Engineer: The target is a CheW-like domain-containing protein from a Lachnospiraceae bacterium, possibly just one domain of it, and the binder is a helical minibinder of 77 residues.

Target sequence: MEYLQFKVENQECGINIEDVIAIEETGRITTIPTAKSVFKGIKTIRNQVVPVYDLRKKLNIKGAASATSQLIVTYASSEKTEMIAFEVDKVEGIIHAGKEDLFELPNIIRNENTSYIKNICHTGGKLLLVIDTYGILTEEEREEAKNIALDGKGNASGN

Starting binder: MERILEIARRVVREGGGDEPLYLWLLALEVLVNGLPEARRELDELLREDFPPEYVDEIWREAEEWRREIERRRRRRQ

What is the site like?

Analyst: It combines nonpolar target residues, including Leu59, Phe103, Ile109, Ile117 and Leu129, with polar ones such as Asn60, Glu100, Asp101 and Asn113. Every structure and binding effect discussed here is computed, not measured. Each trial mutates the best design so far, called the template.

Engineer: The first trial pairs D18L with L23V, both in the binder's second helix. What happens?

Analyst: The pair is predicted to improve binding, and both mutations enter the template. Asp18 only grazes the target's Leu59, Asn60, Asn113 and Thr114, whereas Leu18 settles against Leu59 and Asn113. Position 23 makes no lasting contact either way. Elsewhere, binder Leu21 loses its packing with target Ile109, and binder Leu25 with Leu129. A nonpolar neighbour for Leu59 plausibly helps, though this trial cannot separate the two mutations.

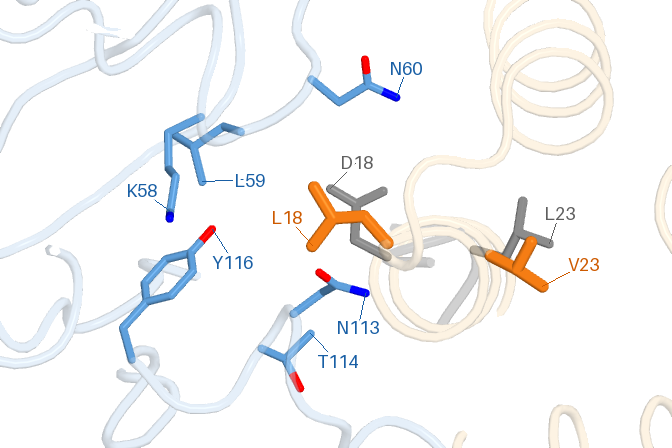
D18L and L23V, with old side chains in gray, new ones in orange, and target residues including Leu59 and Asn113 in blue. Each close-up shows one of several predicted models, with close polar atoms joined by dashes; only those that persist from model to model count as bonds in the text.

Engineer: What does P20A do, in the same helix?

Analyst: Predicted binding is essentially unchanged, so the template keeps Pro20. Proline and alanine both rest against the target's Ile109, which suggests that this contact does not need the ring.

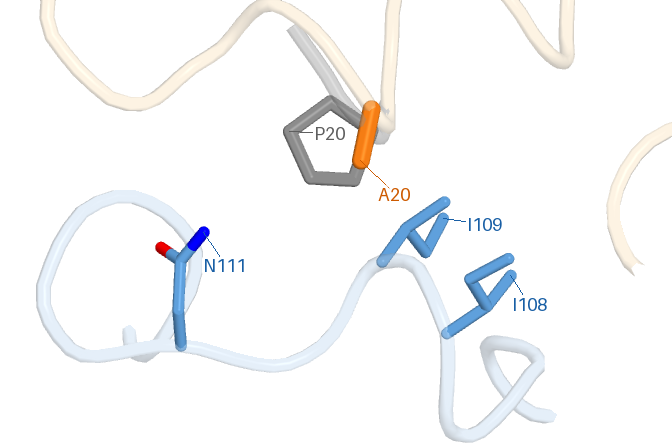
P20A with target residues Ile108, Ile109 and Asn111.

Engineer: And L21K, one position along?

Analyst: It is predicted to destabilize the complex severely and is dropped. Leu21 nestles against the target's Thr114, Ile117 and Leu129. With lysine, the binder cannot be placed reliably, so there are no new contacts to read. The likely cost is putting a charge into a largely nonpolar patch.

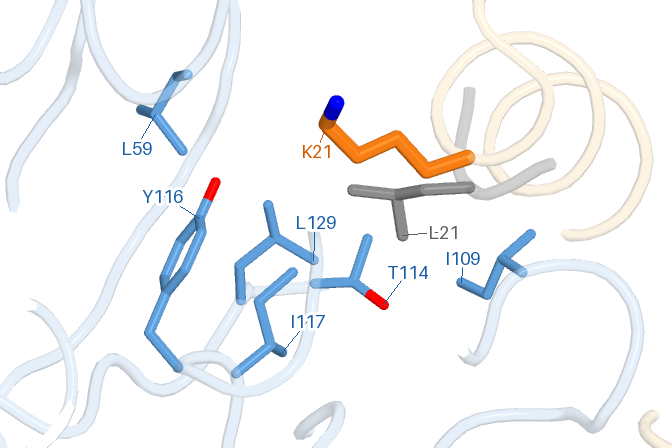
L21K with target residues including Thr114, Ile117 and Leu129.

Engineer: How does P20F fare?

Analyst: The modelled interaction stays about as strong, and Pro20 remains. Phenylalanine only brushes the target's Ile108 and Ile109, whereas proline sits against Ile109. Binder Leu21 picks up Ile109, while binder Glu61 loses Ile108. The larger ring brings no evident net benefit.

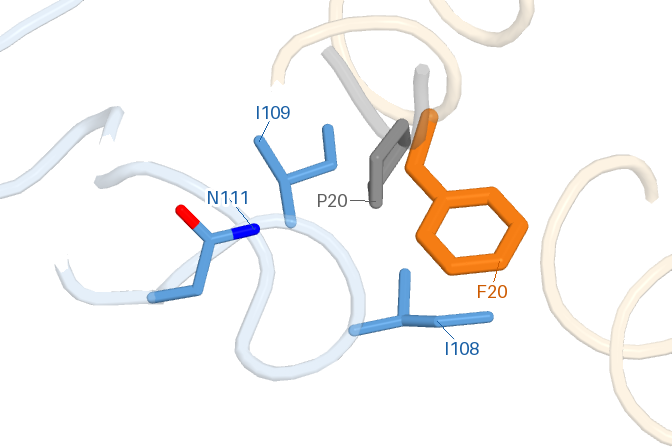
P20F with the target's Ile108, Ile109 and Asn111.

Engineer: What about L21V together with I58R, in the fourth helix?

Analyst: Predicted binding is much weaker, and neither is kept. Val21 retains the target's Thr114 but no longer reaches Ile117 or Leu129. Position 58 skims Ile108 as isoleucine, and Ile109 too as arginine. Binder Glu61 and Trp65 lose Pro106 and Ile120 respectively, while the first helix gains contacts with target Asn10. The shorter side chain at 21 is a reasonable suspect, but Arg58 may share the blame.

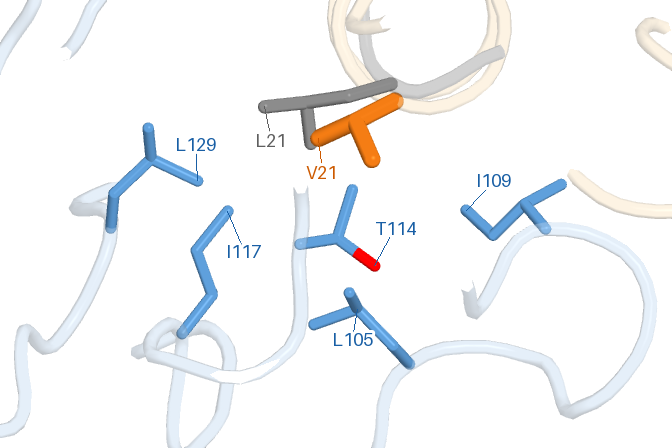
L21V with target residues including Thr114, Ile117 and Leu129.

Engineer: And L21R with R72V?

Analyst: Together they are predicted to impair binding greatly, so the template stands. No trustworthy bound arrangement emerges. The pair puts a charge in place of Leu21 and removes the fourth helix's Arg72, which hydrogen-bonds to the target backbone at Glu100 and Leu102 and lies against Glu100 and Phe103. The L21K trial suggests that the charge could be enough, leaving the cost of R72V unknown.

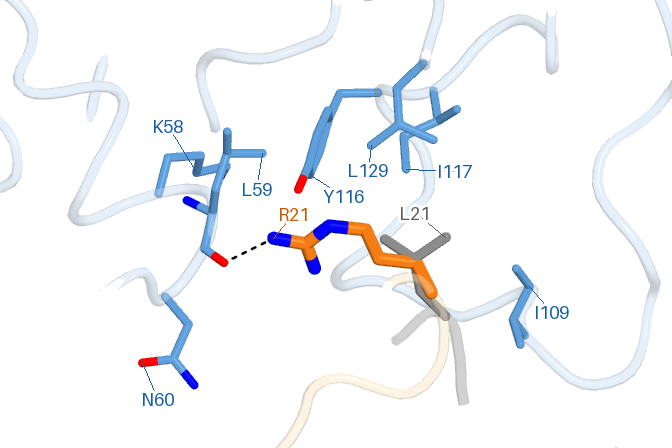
L21R with target residues including Ile109, Ile117 and Leu129.

Engineer: What comes of L18K?

Analyst: Predicted binding is reduced, and Leu18 stays. Lysine still lies against the target's Leu59 and Asn113, and adds Tyr116 and a hydrogen bond to the backbone of Lys58. Those contacts alone do not explain the loss. Perhaps partly shielding its charge from water costs more than they return.

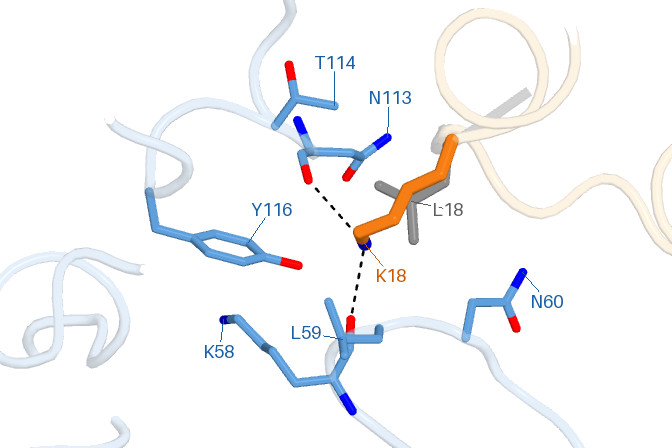
L18K with target residues including Lys58, Leu59, Asn113 and Tyr116.

Engineer: What happens with Y22L, also in the second helix?

Analyst: The modelled interaction gets much weaker, so the mutation is discarded. Tyr22 hydrogen-bonds to the backbone of target Leu59. Leucine, shorter and without a hydroxyl, finds no lasting contact, and binder Leu21 gaining Ile109 does not compensate. Tyrosine's reach and hydrogen bond appear important.

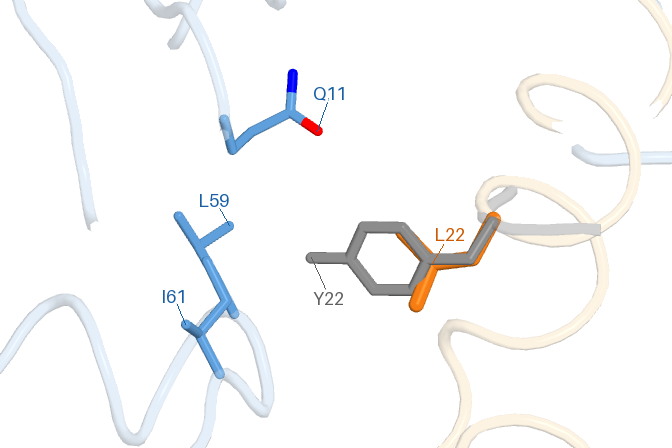
Y22L with target residues Gln11, Leu59 and Ile61.

Engineer: How about L25V?

Analyst: It is predicted to destabilize the complex and is not kept. Leu25 lightly touches the target's Gln11, Ile120, Leu127 and Leu129, while valine holds none of them steadily. Although binder Leu18 gains Asn60, the result suggests that even light contact at 25 is useful.

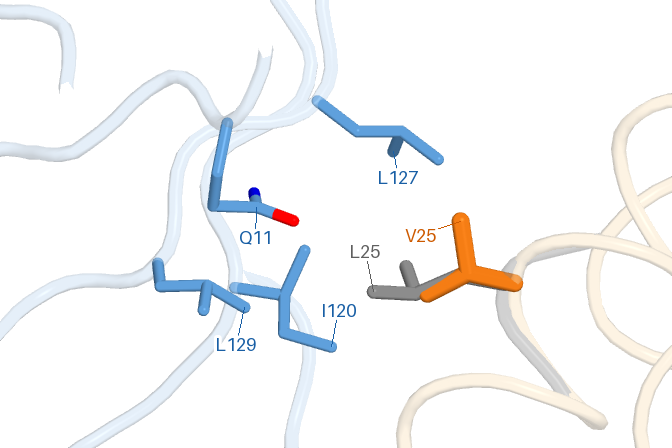
L25V with the target's Gln11, Ile120, Leu127 and Leu129.

Engineer: And L25I?

Analyst: Predicted binding is about the same, and the template retains Leu25. Isoleucine still grazes the target's Gln11, Leu127 and Leu129. It branches next to the backbone just as valine does, so valine's problem is more likely size than branching.

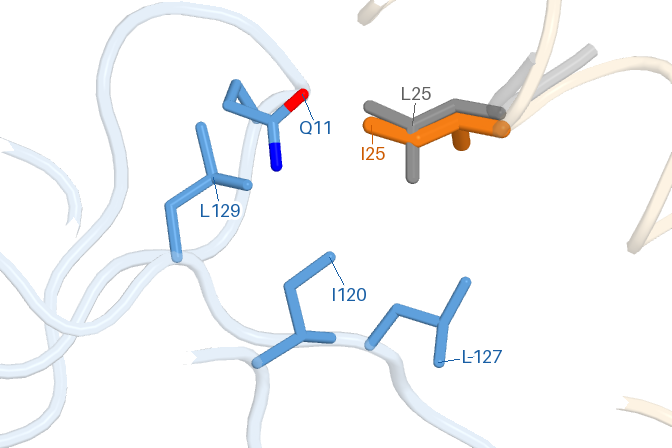
L25I with target residues Gln11, Ile120, Leu127 and Leu129.

Engineer: What does L18H do in combination with I69L?

Analyst: The pair leaves predicted binding roughly unchanged, and neither is adopted. His18 keeps the target's Leu59 and Asn113, adds Asn60, and hydrogen-bonds to the backbones of Lys58 and Asn113. In the fourth helix, Leu69 meets Phe103 and His122 just as Ile69 does, while binder Trp65 trades Ile120 for His122. Histidine, sizeable and often uncharged, seems an acceptable substitute at 18, though the two effects could offset each other.

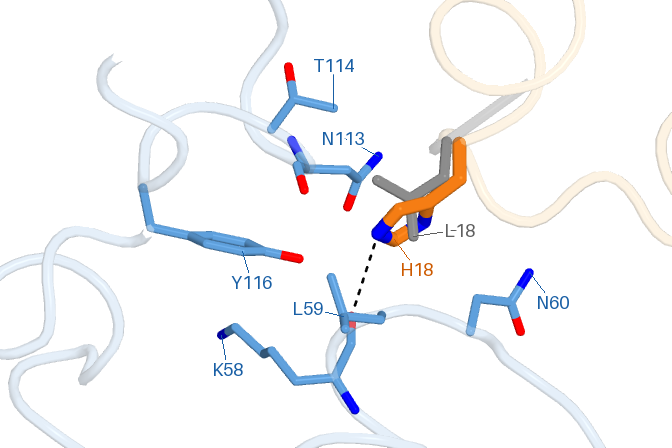
L18H with target residues including Lys58, Leu59, Asn60 and Asn113.

Engineer: And L18N with P20A?

Analyst: Predicted binding is weaker, so both are left out. Asn18 hydrogen-bonds to the backbone of target Leu59 but gives up leucine's packing with Leu59 and Asn113. Ala20 keeps Ile109. Binder Gly17 loses its backbone hydrogen bond to target Asn111, while binder Trp65 gains one to the backbone of Glu104. Since P20A alone is neutral, L18N is the likelier cause, perhaps through the lost packing.

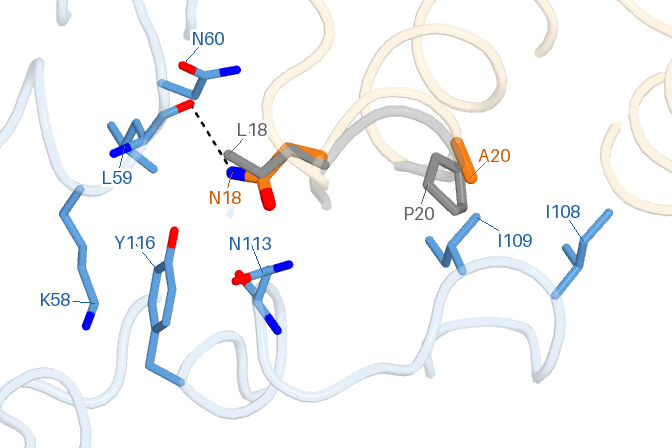
L18N and P20A with target residues including Leu59, Ile109 and Asn113.

Engineer: What about G15L, in the loop before the second helix?

Analyst: It is predicted to impair binding, and Gly15 stays. The glycine backbone hydrogen-bonds to target Asn60, which leucine merely brushes, although binder Leu25 gains Ile120. Glycine may permit a loop shape that leucine adopts less easily.

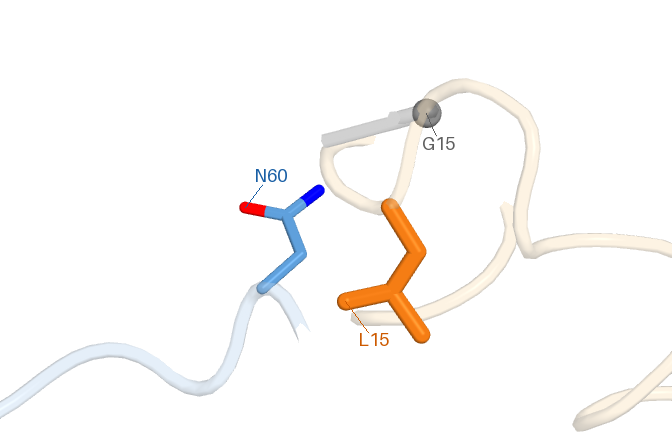
G15L with target Asn60, the old binder superimposed on the new pose.

Engineer: How does W65V, in the fourth helix, turn out?

Analyst: The modelled interaction gets stronger, and Val65 joins the template. Trp65 spreads over the target's Phe103, Pro106 and Ile120. Valine keeps only Phe103, while binder Leu25 now presses against Leu129. Removing bulk may let the helices seat better, but the contacts do not establish that.

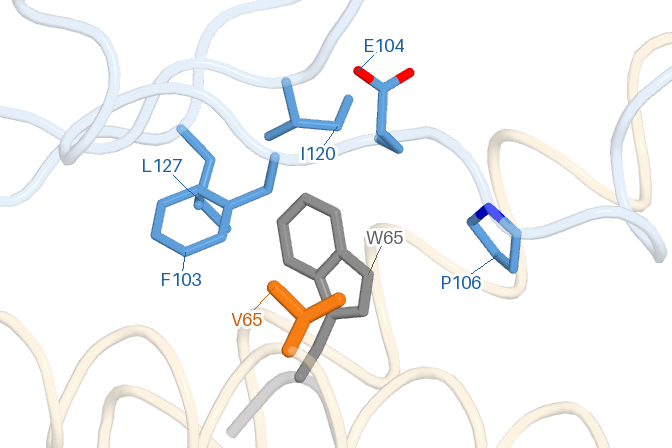
W65V with target residues including Phe103, Pro106 and Ile120.

Engineer: What does E19Q do, in the second helix?

Analyst: It is predicted to stabilize the complex and is carried forward. Neither Glu19 nor Gln19 contacts the target steadily, so no direct contact explains the gain. Elsewhere, binder Leu21, Val32 and Tyr54 gain packing with target Ile109, His122 and Ile108 respectively, and Gly15 loses its hydrogen bond to Asn60. Removing the negative charge may act indirectly.

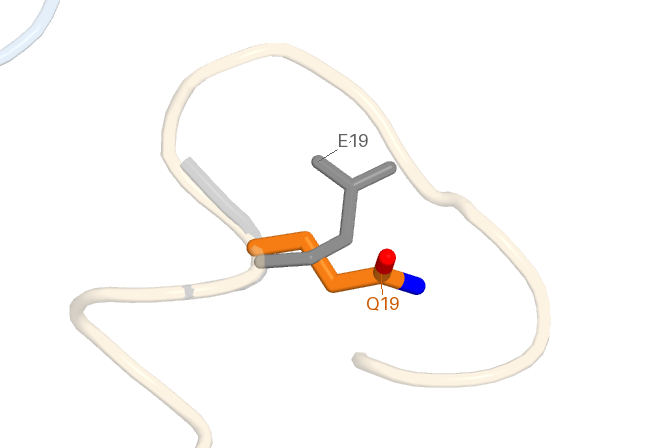
E19Q, with no target residue near enough to be drawn.

Engineer: And L18D with Y22G?

Analyst: Predicted binding is sharply reduced, and the template is retained. Asp18 loses leucine's packing with the target's Leu59, Asn60 and Asn113, and Gly22 loses the hydrogen bond to Leu59. Nearby, binder Gly17 and Pro20 also let go, and new contacts with target Ile108, Gly125 and Leu127 do not make up for it. This fits the earlier trials at both positions, without showing each mutation's share.

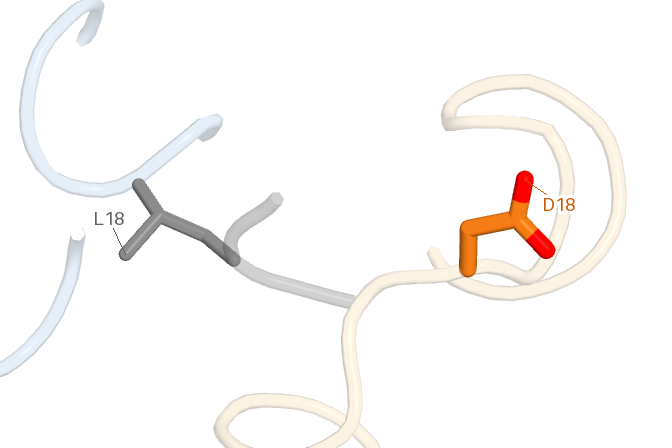
L18D, with the old binder superimposed on the new pose and no target residue near enough to be drawn.

Engineer: Which design is best overall?

Analyst: The one carrying D18L, E19Q, L23V and W65V. Its predicted binding is much stronger than the starting design's, and its interface is modelled with confidence.

Final binder: MERILEIARRVVREGGGLQPLYVWLLALEVLVNGLPEARRELDELLREDFPPEYVDEIWREAEEVRREIERRRRRRQ

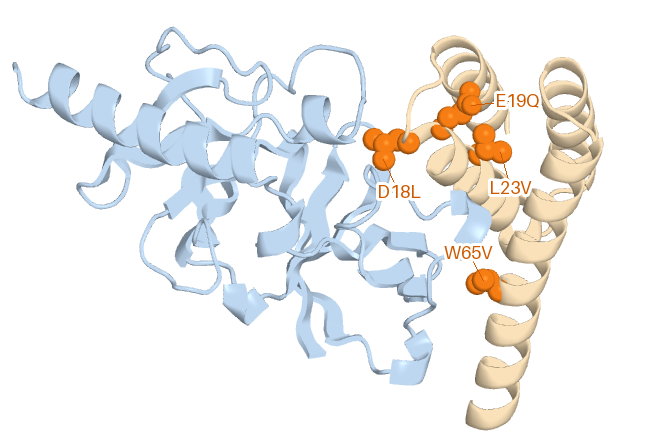
The whole final complex, with the target in pale blue, the binder in pale orange and the side chains changed from the start as orange spheres.

Engineer: So what does this target want from a binder?

Analyst: In the binder's second helix, the predictions favor leucine at 21, reaching target Ile117 and Leu129, and tyrosine at 22, bonding to the backbone of Leu59. They favor a sizeable, uncharged side chain at 18, leucine or possibly histidine, and leucine or isoleucine at 25. Position 20 is tolerant, glutamine is preferred to glutamate at 19, and glycine to leucine at loop position 15.

In the fourth helix, they favor valine over tryptophan at 65, which joins Ile69 against target Phe103. Binder Arg72 bonds to the target backbone and Arg76 forms salt bridges with Glu100 and Asp101, though no trial isolates either arginine. The predictions argue against positive charge at 18 or 21, against small polar residues at 18, and against shortening the side chains at 22, 25 and probably 21.